Researcher: The target is a DUF4258 domain-containing protein from Planctomycetota.

Target sequence: MPWYEFVWNDEIVNHLAEHGVTQDEFEDVLTNGDPDMAAQSRSSDRLIQFGETAEGRRLACVYEMIDDITVLPTTAYDID

Starting binder: MNYELIKTFYIPINGRELIMEIYKDDKGEFVAVSKGFSKSELKYGAEQAALDLPDEDLDPSPEEKAILNALVAFMDRLNQ

Predicted complex (target, then binder):
Amino acid sequence: MPWYEFVWNDEIVNHLAEHGVTQDEFEDVLTNGDPDMAAQSRSSDRLIQFGETAEGRRLACVYEMIDDITVLPTTAYDID
Amino acid sequence: MNYELIKTFYIPINGRELIMEIYKDDKGEFVAVSKGFSKSELKYGAEQAALDLPDEDLDPSPEEKAILNALVAFMDRLNQ
Repeated sequence: MPWYEFVWNDEIVNHLAEHGVTQDEFEDVLTNGDPDMAAQSRSSDRLIQFGETAEGRRLACVYEMIDDITVLPTTAYDID
Repeated sequence: MNYELIKTFYIPINGRELIMEIYKDDKGEFVAVSKGFSKSELKYGAEQAALDLPDEDLDPSPEEKAILNALVAFMDRLNQ
């Protein structure tokens, strides 16, 4: 399991809440995911990790890495 | 069934170009199609396309969300 530290600000927390995604759900997807399976954009600093929360919600989580362990969440989407 | 081409992604891979096409069927459902690469390369291509969708906006349009779901369905089909 990856060792991450997350940097949350109110803007991102509120943005995820508008999508019905909690900080815990976002963190669960990344923490339970394999970091080698995250896809890094060729054109930006963004990464995307697909995964499921403990409740079985499937999410696409978008983020940036500030350093080797520090995550800046950007957004998340439900996957139908 | 008639299909309308909605969007095309071009993802460079090892000196070749992976083409991911998004079609809309007569029912308004979106489907992603790509071929000619390995499963891992096709997955990478779909991930890169997904990362390109919400360009500078944090919220995808309804059409962009449908394309994202089609890309995820494409990746799911690779695992069958």

Modeller: Every structure here is computed, and every gain, loss or tie is a prediction rather than a measurement.

Researcher: How does a mutant with P54F and L68V compare with the starting binder?

Modeller: It ranks higher and becomes the current lead. In the binder's first helix, P54 has no steady target contact, whereas F54 rests against the target's I48, V62, T75 and Y77 and makes a backbone hydrogen bond to R46. In the second helix, the shorter V68 keeps the target's Y77 but loses I79. Covering that largely nonpolar patch plausibly helps, though the paired edits share the credit.

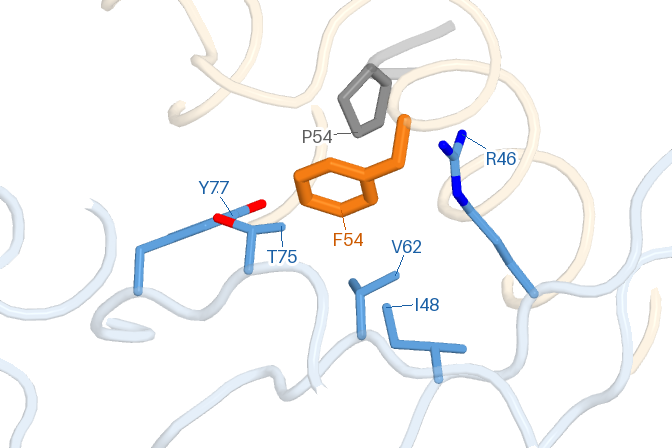
P54F beside target R46, I48, V62, T75 and Y77, with the old side chain gray, the new one orange and target residues blue. In every panel, a dashed line is a polar contact in that particular model; some don't hold up in repeat predictions, and the text doesn't count them.

Researcher: What about Q48Y with L51M, both in the first helix?

Modeller: That mutant ranks far lower. In the current lead, Q48 hydrogen-bonds to the target's Q40 and R42, while L51 nestles among its A39, S41, R46, L47 and I48. The mutant cannot be placed reliably on the target, so its contacts are unknown and either edit could be responsible.

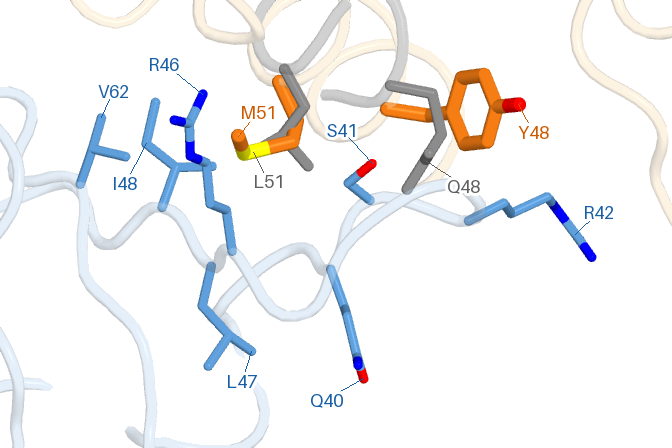
L51M and Q48Y with target Q40, S41, R42, R46, L47, I48 and V62.

Researcher: And I11K together with V72Y?

Modeller: Far lower, again without a trustworthy binding arrangement. I11, in the binder's first strand, only grazes the target's R42, while V72, in the second helix, sits against the target's F50 and I79. Lysine may suffer near arginine, or tyrosine may be too bulky for the valine's place, but this pair cannot tell us which.

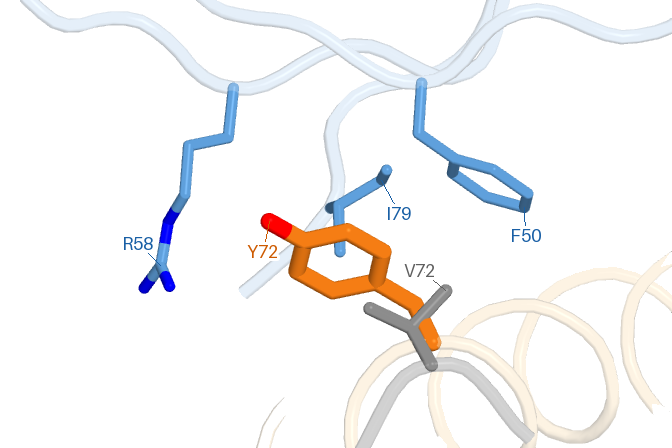
V72Y with target F50, R58 and I79.

Researcher: Does L58D, in the loop between the binder's helices, change anything?

Modeller: It ranks about level, and the current lead stays. L58 leans on the target's R46, T74 and T75, with backbone hydrogen bonds to H15 and T75. Aspartate keeps only the bond to H15, and the binder's D59 loses its bond to the target's H19. Those losses cost surprisingly little, suggesting that leucine's contacts are dispensable in this design.

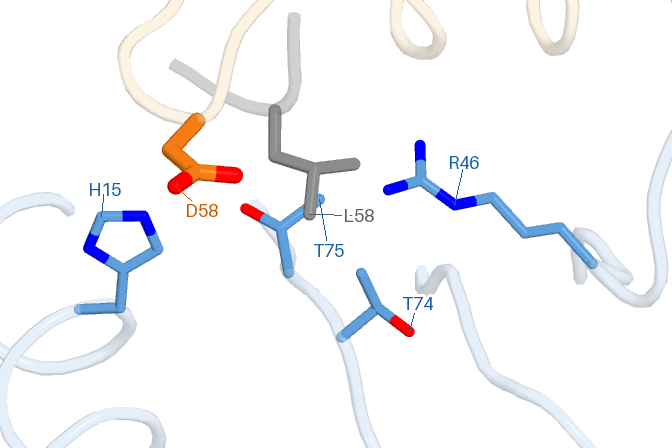
L58D with target H15, R46, T74 and T75.

Researcher: What happens with F54L?

Modeller: The ranking hardly moves, so F54 is kept. Of the ring's target partners, leucine retains only Y77, and the binder's L51 and L58 also lose touch with the target's R46. A smaller hydrophobic side chain seems adequate here, which cautions against attributing the earlier gain to the ring's wide reach.

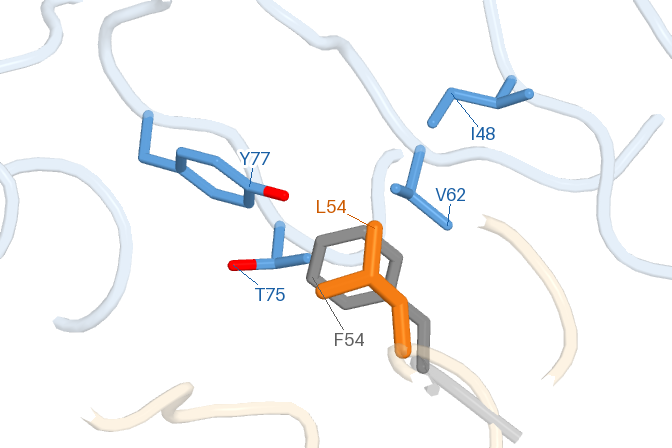
F54L with target I48, V62, T75 and Y77.

Researcher: How does the loop edit P60L fare?

Modeller: It ranks far higher and takes over as the current lead. Proline and leucine both lie against the target's Y77, but L60 adds a backbone hydrogen bond to it. Unlike proline, leucine has a backbone NH to donate and allows the loop more shapes, so it may seat the loop better. The binder's D55 also gains a hydrogen bond to the target's S41, although D59 gives up its bond to the target's H19.

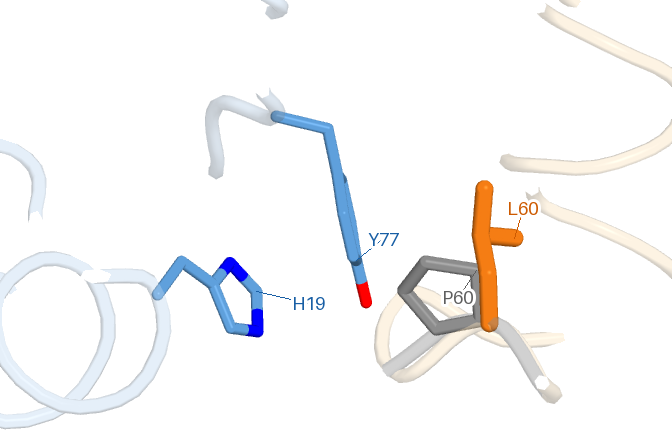
P60L with target H19 and Y77.

Researcher: What does F54Y do to that design?

Modeller: It drops the ranking a long way. Tyrosine meets the same target residues, I48, V62, T75 and Y77, and keeps the backbone bond to R46, so the contacts do not explain the fall. Since leucine was tolerated earlier, one possibility is that the added hydroxyl is crowded or buried without a partner.

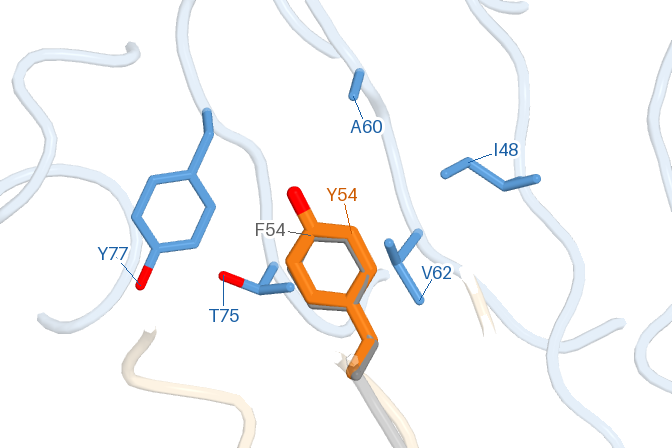
F54Y with target I48, A60, V62, T75 and Y77.

Researcher: Suppose F54Y comes with L51I?

Modeller: This also ranks far below the current lead. Y54 retains the phenylalanine's contacts. Isoleucine, which branches closer to the backbone than leucine, keeps the target's A39, S41 and I48 and picks up Q40, but loses R46 and L47. F54Y alone already causes a large drop, so the effect of L51I is unclear.

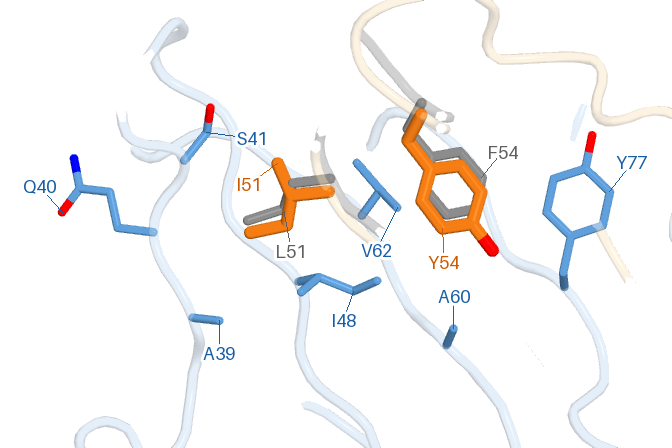
F54Y and L51I with target A39, Q40, S41, I48, A60, V62 and Y77.

Researcher: And L51F by itself?

Modeller: The mutant ranks far lower. Phenylalanine touches all of leucine's target partners plus Q40, but its neighbours rearrange. The binder's D55 trades the target's S41 for S43, its Y10 loses a backbone bond to the target's R42, and its L58 leaves the target's R46. The ring may be too large to sit here without disturbing the fit along this target loop.

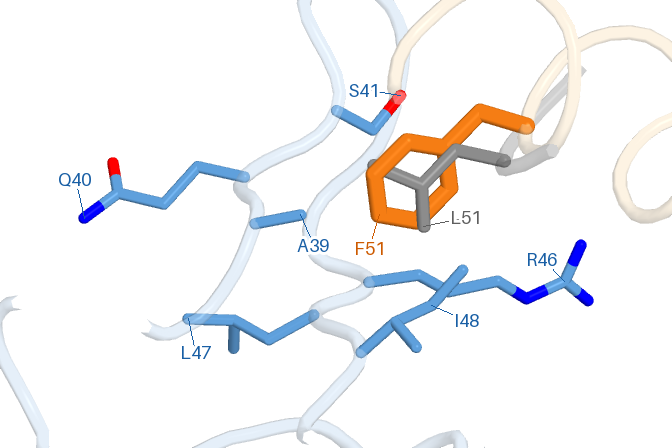
L51F with target A39, Q40, S41, R46, L47 and I48.

Researcher: In the second helix, what about N69D?

Modeller: It is roughly a tie, and N69 stays. Both side chains hydrogen-bond to the backbone of the target's D80. Aspartate brings a negative charge close to that acidic residue, while the binder's K65 gains a salt bridge with it and a hydrogen bond to the backbone of the target's D78. Repulsion and attraction may roughly cancel.

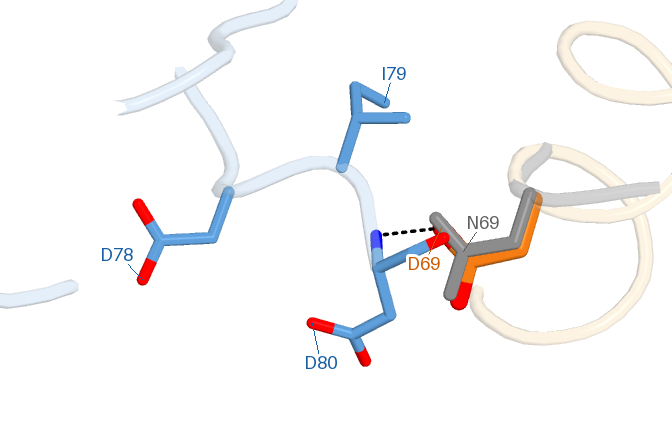
N69D with target D78, I79 and D80.

Researcher: How does L60A compare?

Modeller: It ranks lower. Alanine touches the target's H19 and gives up both the side-chain contact and the backbone bond with Y77. The loop shifts, so the binder's D59 now makes a backbone bond to that tyrosine, while L58 loses its own. Alanine has a backbone NH too, so removing proline is apparently not the whole story: leucine's side chain probably helps hold the loop in place.

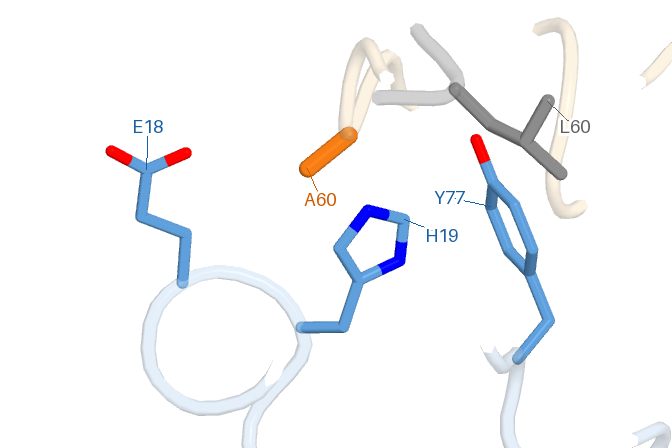
L60A with target E18, H19 and Y77, with the old binder laid onto the new pose.

Researcher: What comes of K43I plus D55P?

Modeller: A far lower ranking. Both sit in the first helix. K43 only brushes the target's M37, and isoleucine has no lasting target contact. D55 hydrogen-bonds to the target's S41 and S44 and forms a salt bridge with R46, all of which proline replaces with a backbone bond to R46. Losing that polar network is the likelier cause, and proline can distort a helix, but neither edit is isolated.

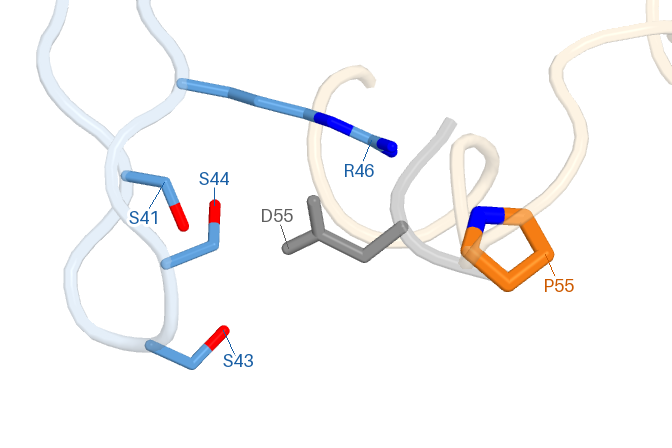
D55P with target S41, S43, S44 and R46.

Researcher: Where does L51E with N69R land?

Modeller: Far below the current lead in rank. E51 forms a salt bridge with the target's R46 and hydrogen bonds to the backbone of S41 and I48, but loses L47. The binder's R69 drops the bond to the target's D80 and lies against I79 instead, while Y10 and P12 lose the target's R42. Burying a charge in leucine's place may cost more than the new bonds repay, though N69R could contribute too.

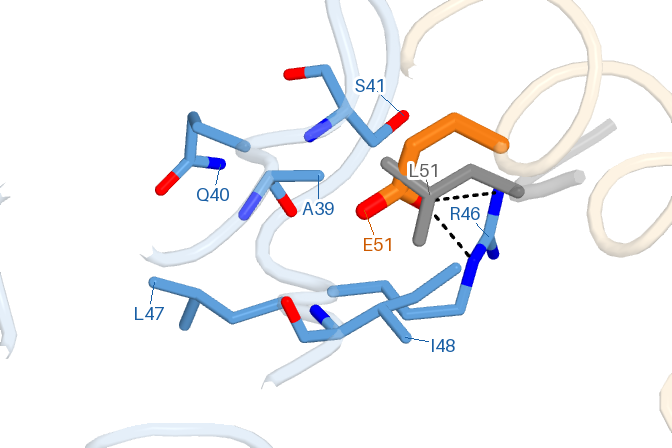
L51E with target A39, Q40, S41, R46, L47 and I48.

Researcher: Back in the loop, what about L58M?

Modeller: That one ranks lower. In the current lead, L58 contacts the target's R46, T74 and T75 and makes a backbone bond to Y77. Methionine lies against H15 and T74, with backbone bonds to H15 and T75 instead. Aspartate was tolerated before P60L, so the cost may come from disturbing the loop's newer hold on the target's Y77.

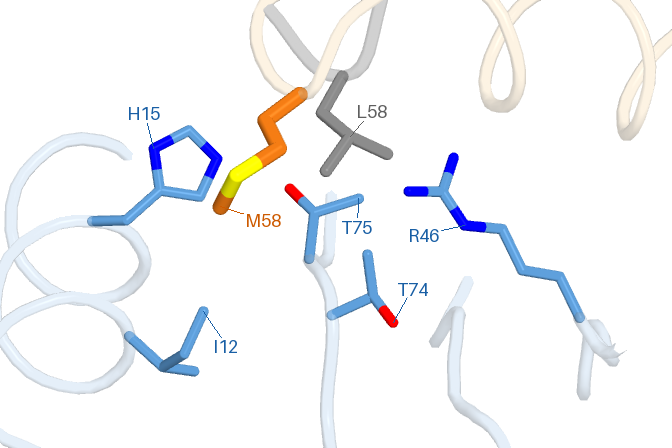
L58M with target I12, H15, R46, T74 and T75.

Researcher: And if L51F is paired with V72K?

Modeller: It ranks far lower, and the prediction offers no dependable placement on the target. The edits replace the leucine beside the target's L47 and I48 and the valine beside its F50 and I79. Lysine seems ill suited to those nonpolar neighbours, but L51F is already very costly alone, so V72K cannot be judged separately.

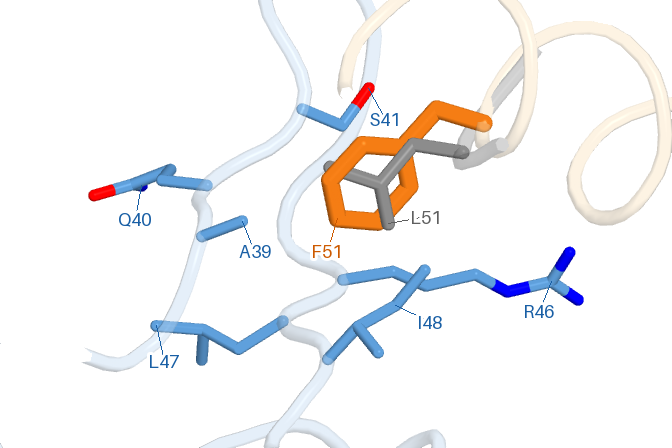
L51F with target A39, Q40, S41, R46, L47 and I48.

Researcher: How about D52I, in the first helix?

Modeller: The ranking falls. D52 forms a salt bridge with the target's R42, whereas isoleucine finds no steady partner. The binder's Q48 and Y10 also lose hydrogen bonds to that arginine, although Y44 comes into contact with it. The aspartate probably helps position the arginine for these other bonds.

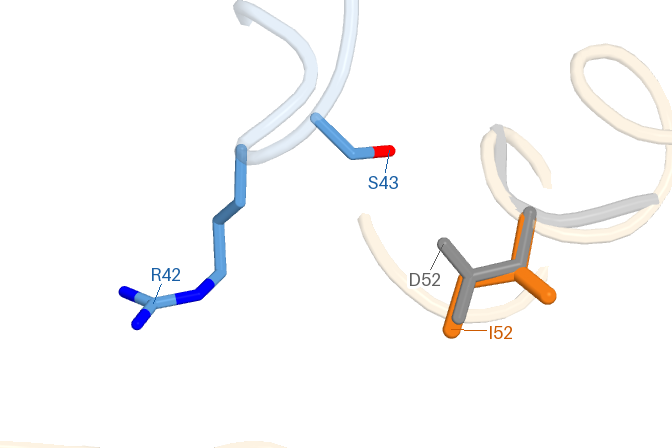
D52I with target R42 and S43.

Researcher: What is the result for A50W, in the same helix?

Modeller: It ranks much lower. Alanine just skims the target's I48 and F50, while tryptophan reaches I48, A60, V62 and Y77. However, the binder's F54 loses the target's I48, its L51 loses the target's L47, and its L58 loses the backbone bond to the target's Y77. The large ring appears to compete for space its neighbours already use.

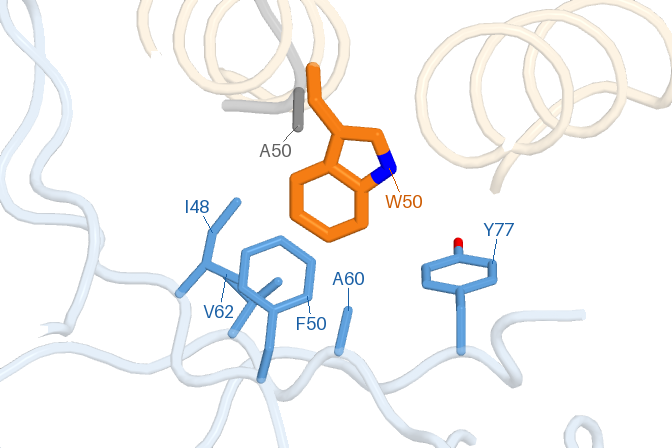
A50W with target I48, F50, A60, V62 and Y77.

Researcher: How does L60M do?

Modeller: Methionine ranks lower than leucine. It preserves both the side-chain contact and the backbone bond with the target's Y77, so the local contacts give no explanation. Elsewhere, the binder's D55 loses the target's S41 and its L58 loses the target's R46, as they do with L60A. Leucine's branched shape may support the surrounding interface better than either replacement.

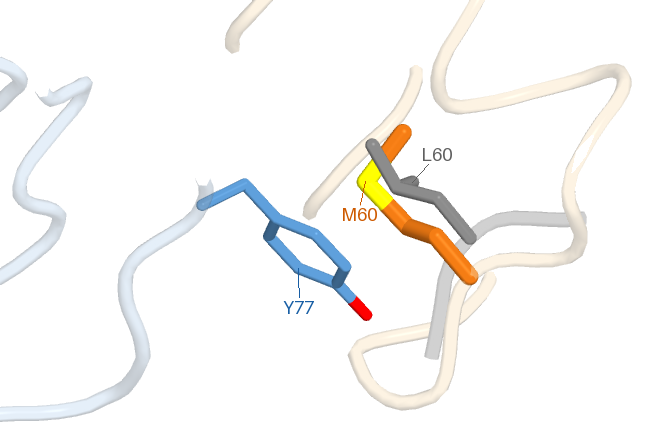
L60M with target Y77.

Researcher: What about E47L, in the first helix?

Modeller: This mutant ranks far higher and becomes the current lead. Glutamate touches only the target's A39, while leucine spreads across M37, A38, A39 and F50. In the binder's second helix, V68 gains the target's F50 and M75 gains its M37. Replacing a charge with a hydrophobic side chain probably lets both helices close over this nonpolar patch.

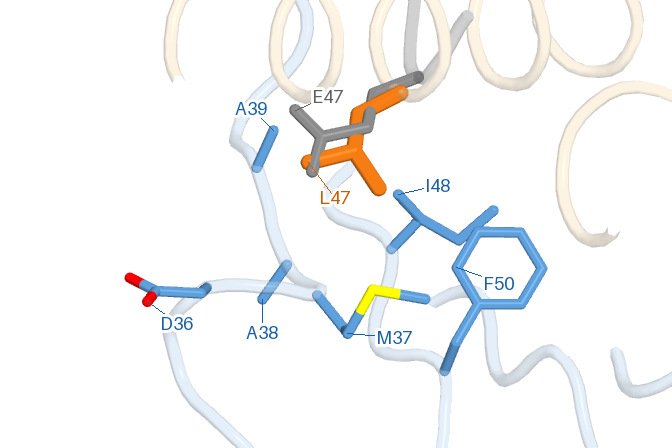
E47L with target D36, M37, A38, A39, I48 and F50.

Researcher: Which design is best overall?

Modeller: That one, carrying E47L, P54F, P60L and L68V. It ranks far higher than the start and its interface is confidently predicted, though whether it really binds is unknown.

Final binder: MNYELIKTFYIPINGRELIMEIYKDDKGEFVAVSKGFSKSELKYGALQAALDLFDEDLDLSPEEKAIVNALVAFMDRLNQ

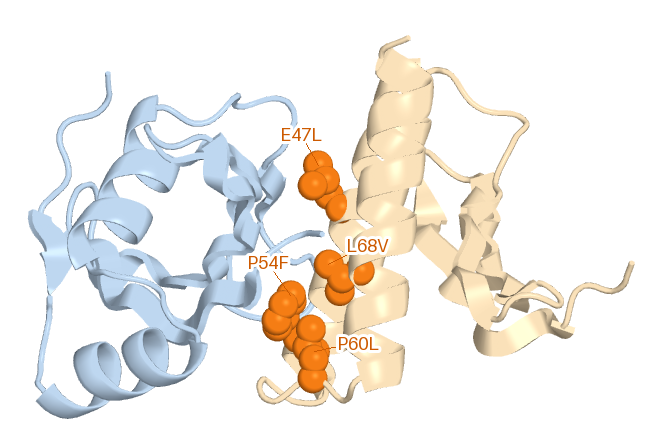
The whole final complex, with the target pale blue, the binder pale orange and the side chains that differ from the start as orange spheres.

Researcher: So what does this target want from a binder?

Modeller: The predictions favor well-fitted hydrophobic side chains over the target's strands. That means leucine at binder position 47 against the target's M37 and F50, leucine at 51 beside the target's L47 and I48, and phenylalanine at 54 near the target's V62 and Y77, where leucine also served in an earlier design. In the loop, they favor leucine at 60 over proline, alanine or methionine, with backbone bonds from binder positions 58 and 60 to the target's Y77. The binder's V68, V72 and M75 add cover around the target's F50, though none is tested alone.

Polar partners suit the target's S41 to R46 loop: the binder's Q48 and D52 meet R42, and its D55 meets S41, S44 and R46. Of these, only D52 is changed in isolation. The binder's D76 pairs with the target's R58, and position 69 accepts asparagine or aspartate.

The predictions argue against tryptophan at binder position 50, phenylalanine at 51, isoleucine at 52, tyrosine at 54 and methionine at 58. Extra contacts are a poor guide when they come at the expense of a neighbour's fit.